The surface covered by this antibody Fv was mostly loops, with a few strand residues at their edges, on a cupin type-2 domain-containing protein from Acetobacteraceae. It offered a mix of prolines, valines, histidines, charged side chains and exposed backbone.

Target sequence: MSASRTLPPSARPFTRSAEAETTVITAVEGRPLPGPVRLRTLAVTPSMVFVETTFAPGVGSPPHSHADHDSIVYVVRGRMRVTIGGETWEAGPGDAFQHLPGVVHHMEALEETVTVEVKSPPVRTW

Starting Fv: VH: QVQLQESGPGLVKPSETLSLTCTVSGGSITGIALTWIRQPPGKGLEWIGYIILGRYTNYNPSLKSRVTISVDTSKSQFSLKLSSVTAADTAVYYCATSGDEDDPFVSVFRVWGHGTTVTVSS VL: DIQMTQSPSSVSASVGDRVTITCRASQGIDFVLAWYQQKPGKAPKLLIYAADILESGVPSRFSGSGSGTDFTLTISSLQPEDFATYYCQQGWSTSITFGQGTKVEIK

Predicted starting complex, target first:
């Protein structure tokens, strides 16, 4: 196995929102983003990582895929154009989608958008 | 450096199952797409399918009903089974893998085996 | 399935010539396109991925361009070792497809 990008588990079972560290990220899976994205790691277990991401209008991820994890995304607020496996949807609050290994996916916020995402295993993609 | 080698019978009778194995050396078989691609004589390349993490499969829709790709991690091997073969399945069969995590797409086949010829004949 | 159509099917060229091969997708694939070189009796070799990124170790005379549906592979000055068949390949959809190939031959 190559050098691990696995995140260490959270030290405590509870995370207060005010104490979650915000990271501004400029790349995902090694690819530059069209603009900065705010990311907060909310929780990490040995099996998964839970993150919150805030996208400004027009910001998202370029087309890419990954082979080392599965993930599910849920839209908390806003509106996002998502393309998965060559098909496109507009996702709003309460909508969910998945990024299976090998499937090319891409998204773009149509307005300020907040998502939460679970990745398994708990890998750092940023 | 990852290396791939195909093995299996070169002759298969019509209606039987073609079975090939790809041995992976020089690297991990996790976190990459373990892929089969074939090339009929004098023709182009045809993607058969891949498996990721031992269970996430994608297969060519035209072959899907006859294809199984599986992994044996303890032997660092993955396999292809193609059932109910006909003369149209005669080809050179390649195993291939995606690049590492630096690649933007797992559907980029950076490492290839040498290929093995399978003839379907009575 | 996304159909990938290459042009021309073959080209006869001399050492030093500029060679251009085109690949057209039946629907938009953004930049999710790769080019491979294959010599007789050998496995394909990746040349270019993500439409225009040169694979490590591939000579700089190879270049790729395009996005959407129309893509081009260019060999700026053909060398003796470049006589081969070239394939484009999309990875945009879950059903991966290759072009039918373009054979580059000695004139």
């Amino acid at each position: 196995m190559s050098a691990s990008r696995t995140l260490p588990p959270s030290a405590r079972p509870f995370t207060r929102s005010a104490e979650a560290e915000t990271t501004v990220i400029t790349a995902v899976e090694g690819r530059p983003l069209p603009g900065p994205v705010r990311l907060r790691t909310l929780a990490v277990t040995p099996s998964m990582v839970f993150v919150e991401t805030t996208f400004a209008p027009g910001v998202g991820s370029p087309p890419h895929s990954h082979a080392d994890h599965d993930s599910i995304v849920y839209v908390v607020r806003g509106r996002m154009r998502v393309t998965i496996g060559g098909e496109t949807w507009e996702a709003g609050p309460g909508d969910a989608f998945q990024h299976l290994p090998g499937v090319v996916h891409h998204m773009e916020a149509l307005e300020e958008t907040v998502t939460v995402e679970v990745k398994s295993p708990p890998v750092r993609t940023w | 450096q990852v290396q791939l080698q195909e093995s299996g019978p070169g002759l298969v009778k019509p209606s039987e199952t073609l079975s090939l194995t790809c041995t992976v050396s020089g690297g991990s078989i996790t976190g990459i797409a373990l892929t089969w691609i074939r090339q009929p004589p004098g023709k182009g390349l045809e993607w058969i399918g891949y498996i990721i993490l031992g269970r996430y499969t994608n297969y060519n829709p035209s072959l899907k009903s006859r294809v199984t790709i599986s992994v044996d991690t303890s032997k660092s091997q993955f396999s292809l089974k193609l059932s109910s073969v006909t003369a149209a399945d005669t080809a050179v069969y390649y195993c291939a893998t995606s690049g590492d995590e630096d690649d933007p797409f797992v559907s980029v086949f950076r490492v290839w085996g040498h290929g093995t010829t399978v003839t379907v004949s009575s | 399935d996304i159909q990938m159509t290459q042009s021309p099917s073959s080209v006869s060229a001399s050492v030093g010539d500029r060679v251009t091969i085109t690949c057209r997708a039946s629907q938009g694939i953004d930049f999710v396109l790769a080019w491979y070189q294959q010599k007789p009796g050998k496995a394909p070799k990746l040349l270019i991925y993500a439409a225009d990124i040169l694979e490590s170790g591939v000579p700089s005379r190879f270049s790729g361009s395009g996005s959407g549906t129309d893509f081009t592979l260019t060999i700026s000055s053909l060398q003796p070792e470049d006589f081969a068949t070239y394939y484009c390949q999309q990875g945009w959809s879950t059903s991966i497809t290759f072009g039918q190939g373009t054979k580059v031959e000695i004139k």

All structures and outcomes here were predicted by a model rather than measured, and real binding may differ. Numbering is sequential along each chain, without an antibody scheme. Binder residues are marked VH or VL, and unmarked residues belong to the target. Each round began from the best design so far, called the reference.

Round 1 swapped VL Phe31 to Tyr and VL Trp92 to Tyr. Both original rings lay against Pro63, and the tryptophan also touched Thr83, Gly86 and Val104. Checked in silico, the pair looked like an upgrade, and it became the reference. VL Tyr31 added a hydrogen bond to the Pro63 backbone, while VL Tyr92 left Pro63 and Val104 but met His106 and hydrogen-bonded to it. Tyrosine combines a packing surface with a polar tip, which may have helped at either site.

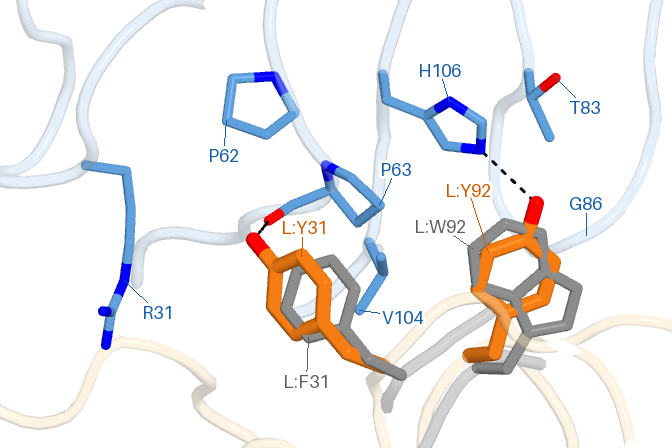
VL Phe31 to Tyr and VL Trp92 to Tyr are shown near Pro63 and His106, with old side chains gray, new ones orange and target residues blue. Dashes in these pictures mark polar contacts in a single prediction; only those that persist from model to model count as bonds in the text.

Round 2 swapped VH Ile52, which rested on Ala67 and Pro101, to Gln, and VL Tyr92, which met Thr83, Gly86 and His106, to Thr. The thing to know about this pair is that it greatly weakened the predicted interaction, so the reference stood. The model could not place the variant reliably, leaving no contacts to explain the loss.

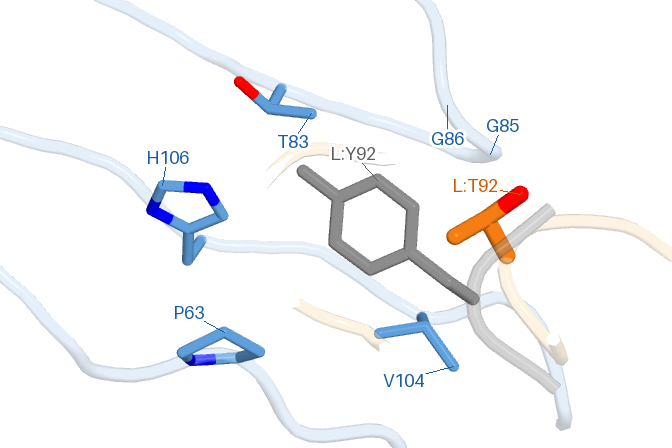
VL Tyr92 to Thr is shown with Thr83, Gly86 and His106.

Round 3 swapped VL Gly91 to Asp and VL Thr94 to Tyr. The glycine grazed Val104, and the threonine sat against Val103. Predicted affinity afterwards stood above that of the reference, and both swaps were carried forward. VL Asp91 still only grazed Val104, but VL Tyr94 spanned Val103 and Gly85, forming a backbone-to-backbone hydrogen bond with the latter. Nearby, VL Val32 reached Pro63 and VL Tyr31 lost its hydrogen bond there. Broader coverage by the new ring was a plausible cause, though neither swap was tested alone.

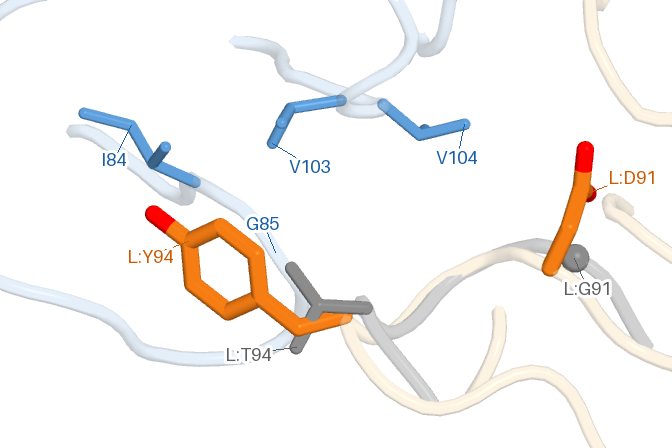
VL Gly91 to Asp and VL Thr94 to Tyr appear beside Gly85, Val103 and Val104.

Round 4 swapped VH Ile52, on Ala67 and Pro101, to Leu, and VL Tyr94, on Gly85 and Val103, back to Thr. Against the reference, the computed result was worse, and the variant was dropped. The leucine kept the same partners, while the threonine lost Gly85. VH Leu53 gained Pro101, and VL Tyr31 regained its bond to Pro63. Either the altered branching at VH 52 or the lost Gly85 contact could have been responsible.

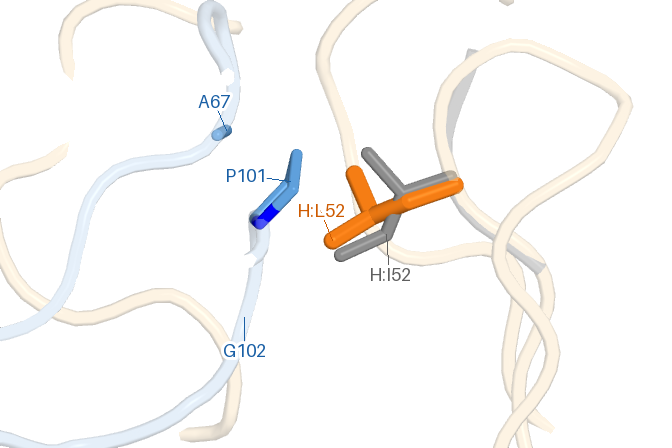
VH Ile52 to Leu is shown with Ala67, Pro101 and Gly102.

Round 5 swapped VH Thr30, which scarcely reached Met1, to Ile, and VL Tyr92 to His. That tyrosine touched Thr83 and hydrogen-bonded to His106 and, by now, the Gly86 backbone. The variant's modelled engagement faded sharply, and it was set aside. VH Ile30 settled against Met1, while VL His92 kept the hydrogen bonds but lost the packing against Thr83 and His106. This suggested that polar bonds could not replace the larger ring's fit, although the VH swap may have contributed.

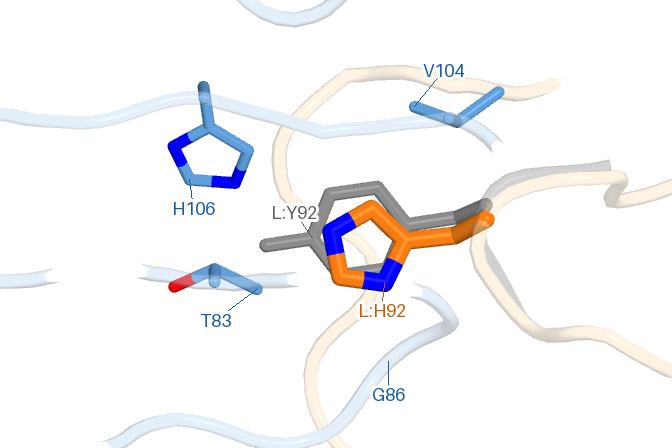
VL Tyr92 to His appears among Thr83, Gly86 and His106.

Round 6 swapped VL Asp30, on Pro63, to Phe, and VL Tyr94, on Gly85 and Val103, to Thr. Taken as a whole, the variant was expected to bind about as tightly as the reference, which stayed. VL Phe30 added His106 and VL Tyr31 bonded to Pro63 again, while VL Thr94 lost Gly85 and VL Tyr92 lost Thr83. Gains may have cancelled losses, or the ring at VL 94 may have mattered little.

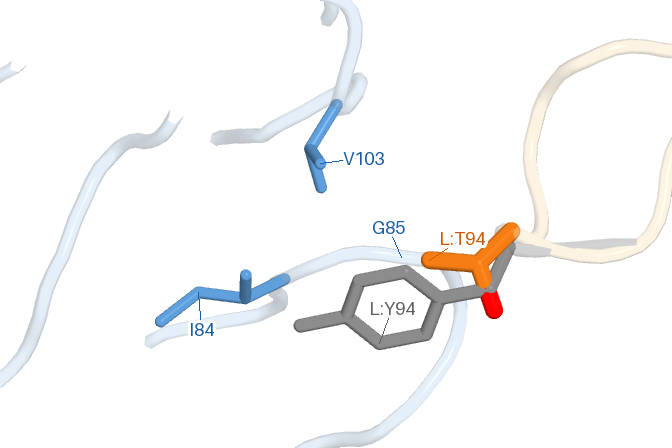
VL Tyr94 to Thr is shown with Ile84, Gly85 and Val103.

Round 7 swapped VH Tyr56 to Phe and VL Tyr92 to Gln. The former lay on Asp70 and Pro101, hydrogen-bonding to Asp70, and the latter held Thr83, Gly86 and His106. In silico this looked like a downgrade, and it was not kept. VH Phe56 packed as before but had no hydroxyl for Asp70. VL Gln92 retained only Gly86, although VL Asp30 picked up a hydrogen bond to His106. Losing either tyrosine could have explained the decline.

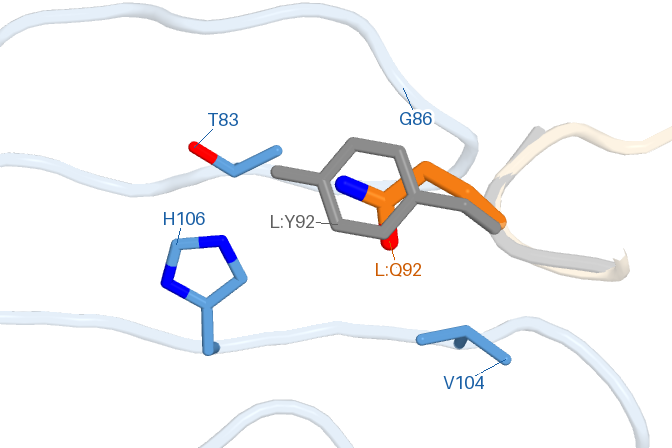
VL Tyr92 to Gln appears beside Thr83, Gly86 and His106.

Round 8 swapped VH Gly31, which brushed Ala67, to Thr, and VL Gln27, which hydrogen-bonded to the Gly86 backbone, to His. The main point was that the predicted interaction hardly changed, so the reference remained. Neither new residue held a lasting contact, and VL Tyr31 recovered its bond to Pro63. Both positions were probably peripheral.

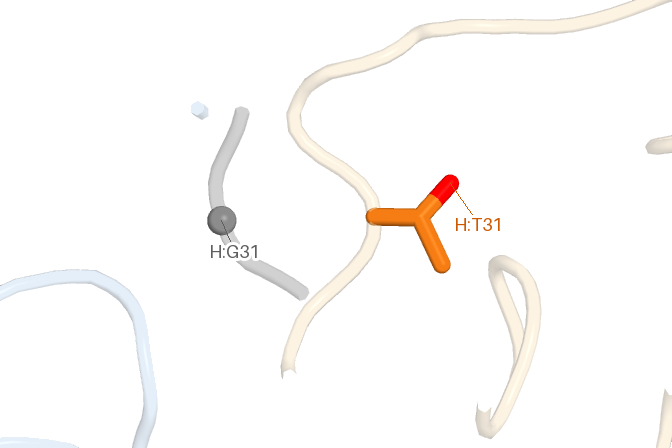
VH Gly31 to Thr is shown with the old binder laid onto the new pose and no target residue near enough to draw.

Round 9 swapped VL Asp30, on Pro63, to Gln, and VL Tyr94, on Gly85 and Val103, to His. Computed affinity stood roughly level with that of the reference, and neither swap was adopted. VL Gln30 added packing against His106, while VL His94 kept only the backbone bond to Gly85. As in round 6, a gain at VL 30 might have masked a loss at VL 94.

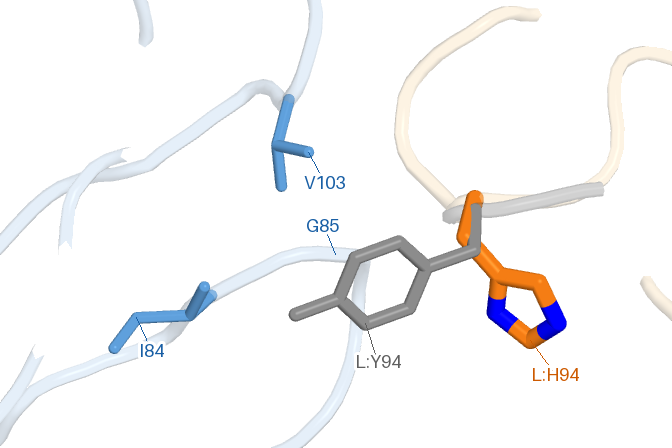
VL Tyr94 to His appears with Ile84, Gly85 and Val103.

Round 10 swapped VH Val106 to Ser and VL Tyr94 to Trp. The valine nestled among Ser65, His66, Ala67 and Gly102, its backbone bonded to Ser65, and the tyrosine covered Gly85 and Val103. The prediction came back far worse than the reference, which was retained. No trustworthy complex emerged, so the cause was uncertain: serine may have been too small and polar, or tryptophan too bulky.

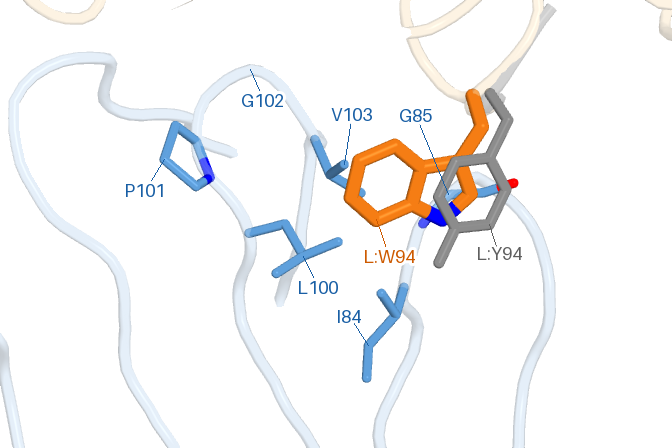
VL Tyr94 to Trp is shown near Gly85, Pro101 and Val103, with the variant laid onto the earlier design's pose.

Round 11 swapped VL Tyr31 to Glu and VL Tyr92 to Arg. In the reference, the first touched Pro63 and hydrogen-bonded to the target's Arg31, while the second held Thr83, Gly86 and His106. Predicted engagement faded, and the pair was discarded. VL Glu31 formed a salt bridge with Arg31, but VL Arg92 kept only Gly86, with VL Asp30 bonding to His106 instead. Loss of the ring at VL 92 probably outweighed any benefit from the charge pair.

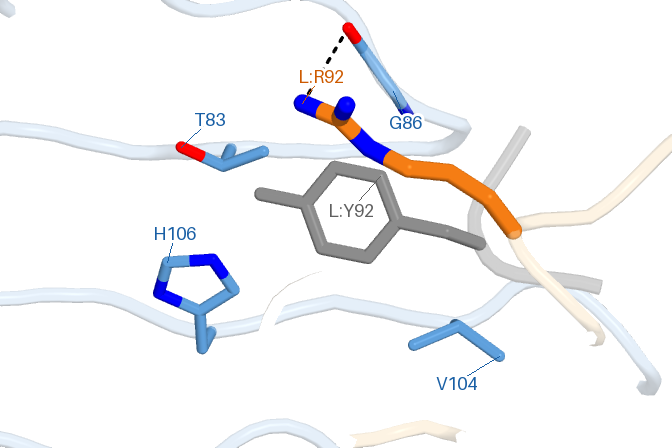
VL Tyr92 to Arg appears among Thr83, Gly86 and His106.

Round 12 swapped VH Ile52, on Ala67 and Pro101, to Leu, and VL Tyr94, on Gly85 and Val103, also to Leu. This variant was expected to bind less tightly than the reference and went no further. Both leucines preserved their predecessors' contacts. Elsewhere, VH Leu53 shifted from Asp68 to Pro101 and VH Val106 stopped packing against Ser65, while VH Pro104 and VL Tyr31 gained hydrogen bonds. Read alongside rounds 4 and 6, this hinted that isoleucine's shape suited VH 52 better than leucine's.

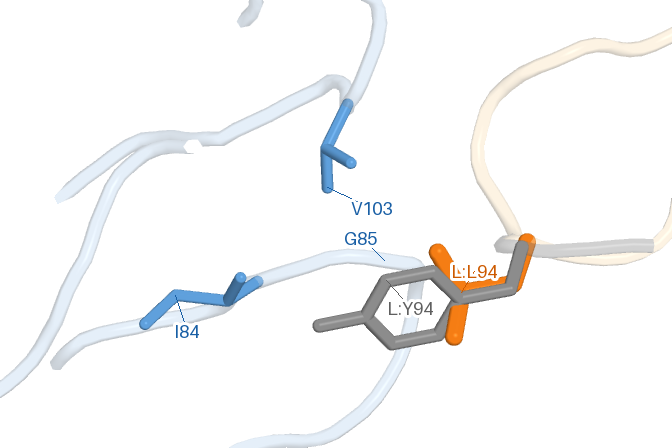
VL Tyr94 to Leu is shown with Ile84, Gly85 and Val103.

Round 13 swapped VH Tyr50, hydrogen-bonded to the Gly102 backbone, to His, and VH Tyr56, on Pro101 and bonded to Asp70, to Trp. The computational check pointed to a downgrade, leaving the reference in place. VH His50 had no stable contact, and VH Trp56 added Leu100 but lost the Asp70 bond. Extra bulk apparently did not make up for well-placed hydroxyls.

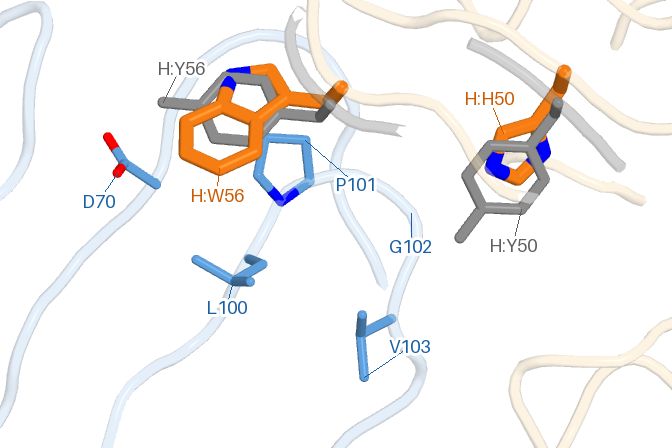
VH Tyr50 to His and VH Tyr56 to Trp appear beside Asp70, Leu100, Pro101 and Gly102.

Round 14 swapped VH Pro104 to Ser and VL Tyr31 to Asp. The proline touched Arg31 and shared a backbone bond with Ser65, and the tyrosine met Arg31 and Pro63. What mattered was that the pair strengthened the predicted interaction, becoming the new reference. VH Ser104 kept the proline's contacts and added a hydrogen bond to the Glu29 backbone. VL Asp31 left Pro63 and formed a salt bridge with Arg31, this time with VL Tyr92 intact. Either new polar contact could have supplied the gain.

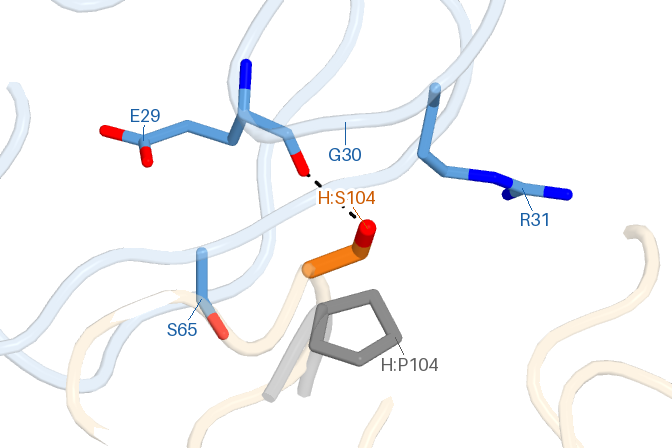
VH Pro104 to Ser is shown with Glu29, Gly30, Arg31 and Ser65.

Round 15 swapped VH Ile32, which skimmed Ala67, to Trp, and VH Phe105, which lay against Arg31, Pro63, His64 and Val104, to Gln. Modelled affinity stood far below that of the reference, and neither swap was kept. VH Trp32 still only skimmed Ala67, while VH Gln105 merely brushed Ser65. Removing a ring that bridged several target loops was the likelier cause.

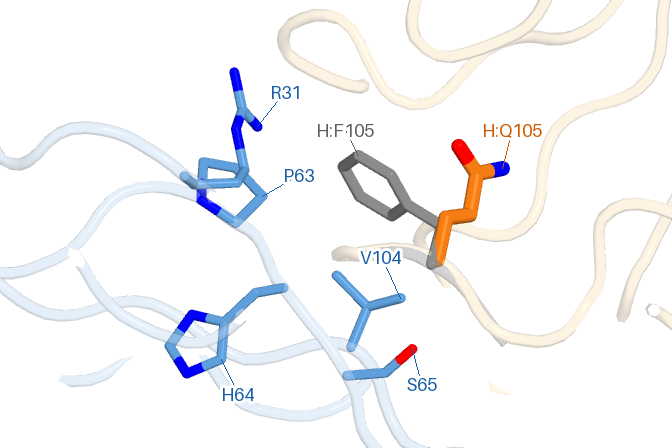
VH Phe105 to Gln appears among Arg31, Pro63, His64, Ser65 and Val104.

The best design overall came from round 14 and was predicted to bind far better than the start. It carried VH Ser104, VL Asp31, VL Asp91, VL Tyr92 and VL Tyr94.

Final Fv: VH: QVQLQESGPGLVKPSETLSLTCTVSGGSITGIALTWIRQPPGKGLEWIGYIILGRYTNYNPSLKSRVTISVDTSKSQFSLKLSSVTAADTAVYYCATSGDEDDSFVSVFRVWGHGTTVTVSS VL: DIQMTQSPSSVSASVGDRVTITCRASQGIDDVLAWYQQKPGKAPKLLIYAADILESGVPSRFSGSGSGTDFTLTISSLQPEDFATYYCQQDYSYSITFGQGTKVEIK

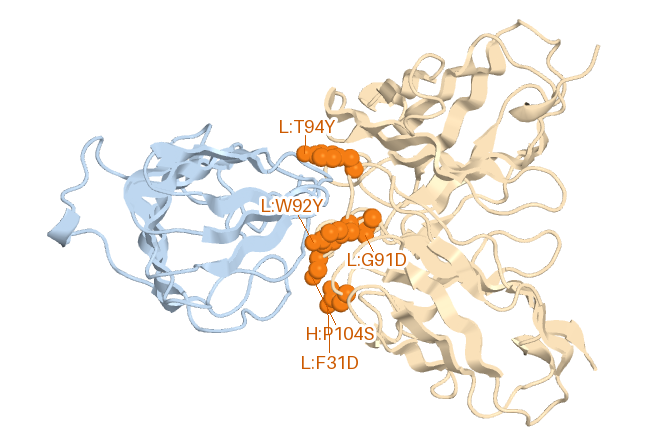
The final complex is shown with the target pale blue, the binder pale orange and side chains that differ from the start as orange spheres.

Because swaps always came in pairs, each position's preference remained an inference. The predictions favored a nonpolar centre: an aromatic ring at VH 105 against Pro63 and Val104, valine at VH 106 along Ser65 to Ala67, and isoleucine at VH 52 against Ala67 and Pro101. Around it they favored tyrosines that both packed and hydrogen-bonded, with VL 92 facing His106, VH 50 facing Gly102 and VH 56 facing Asp70. Near the target's Arg31, they favored aspartate at VL 31 together with serine at VH 104.

VL 27, VL 30 and VH 31 appeared more forgiving, as did VL 94 when VL 30 changed with it. The changes to avoid, by these predictions, were replacing VL Tyr92, removing the hydroxyls at VH 50 and VH 56, and making the nonpolar centre polar. Even leucine at VH 52 appeared only in variants predicted to bind less well.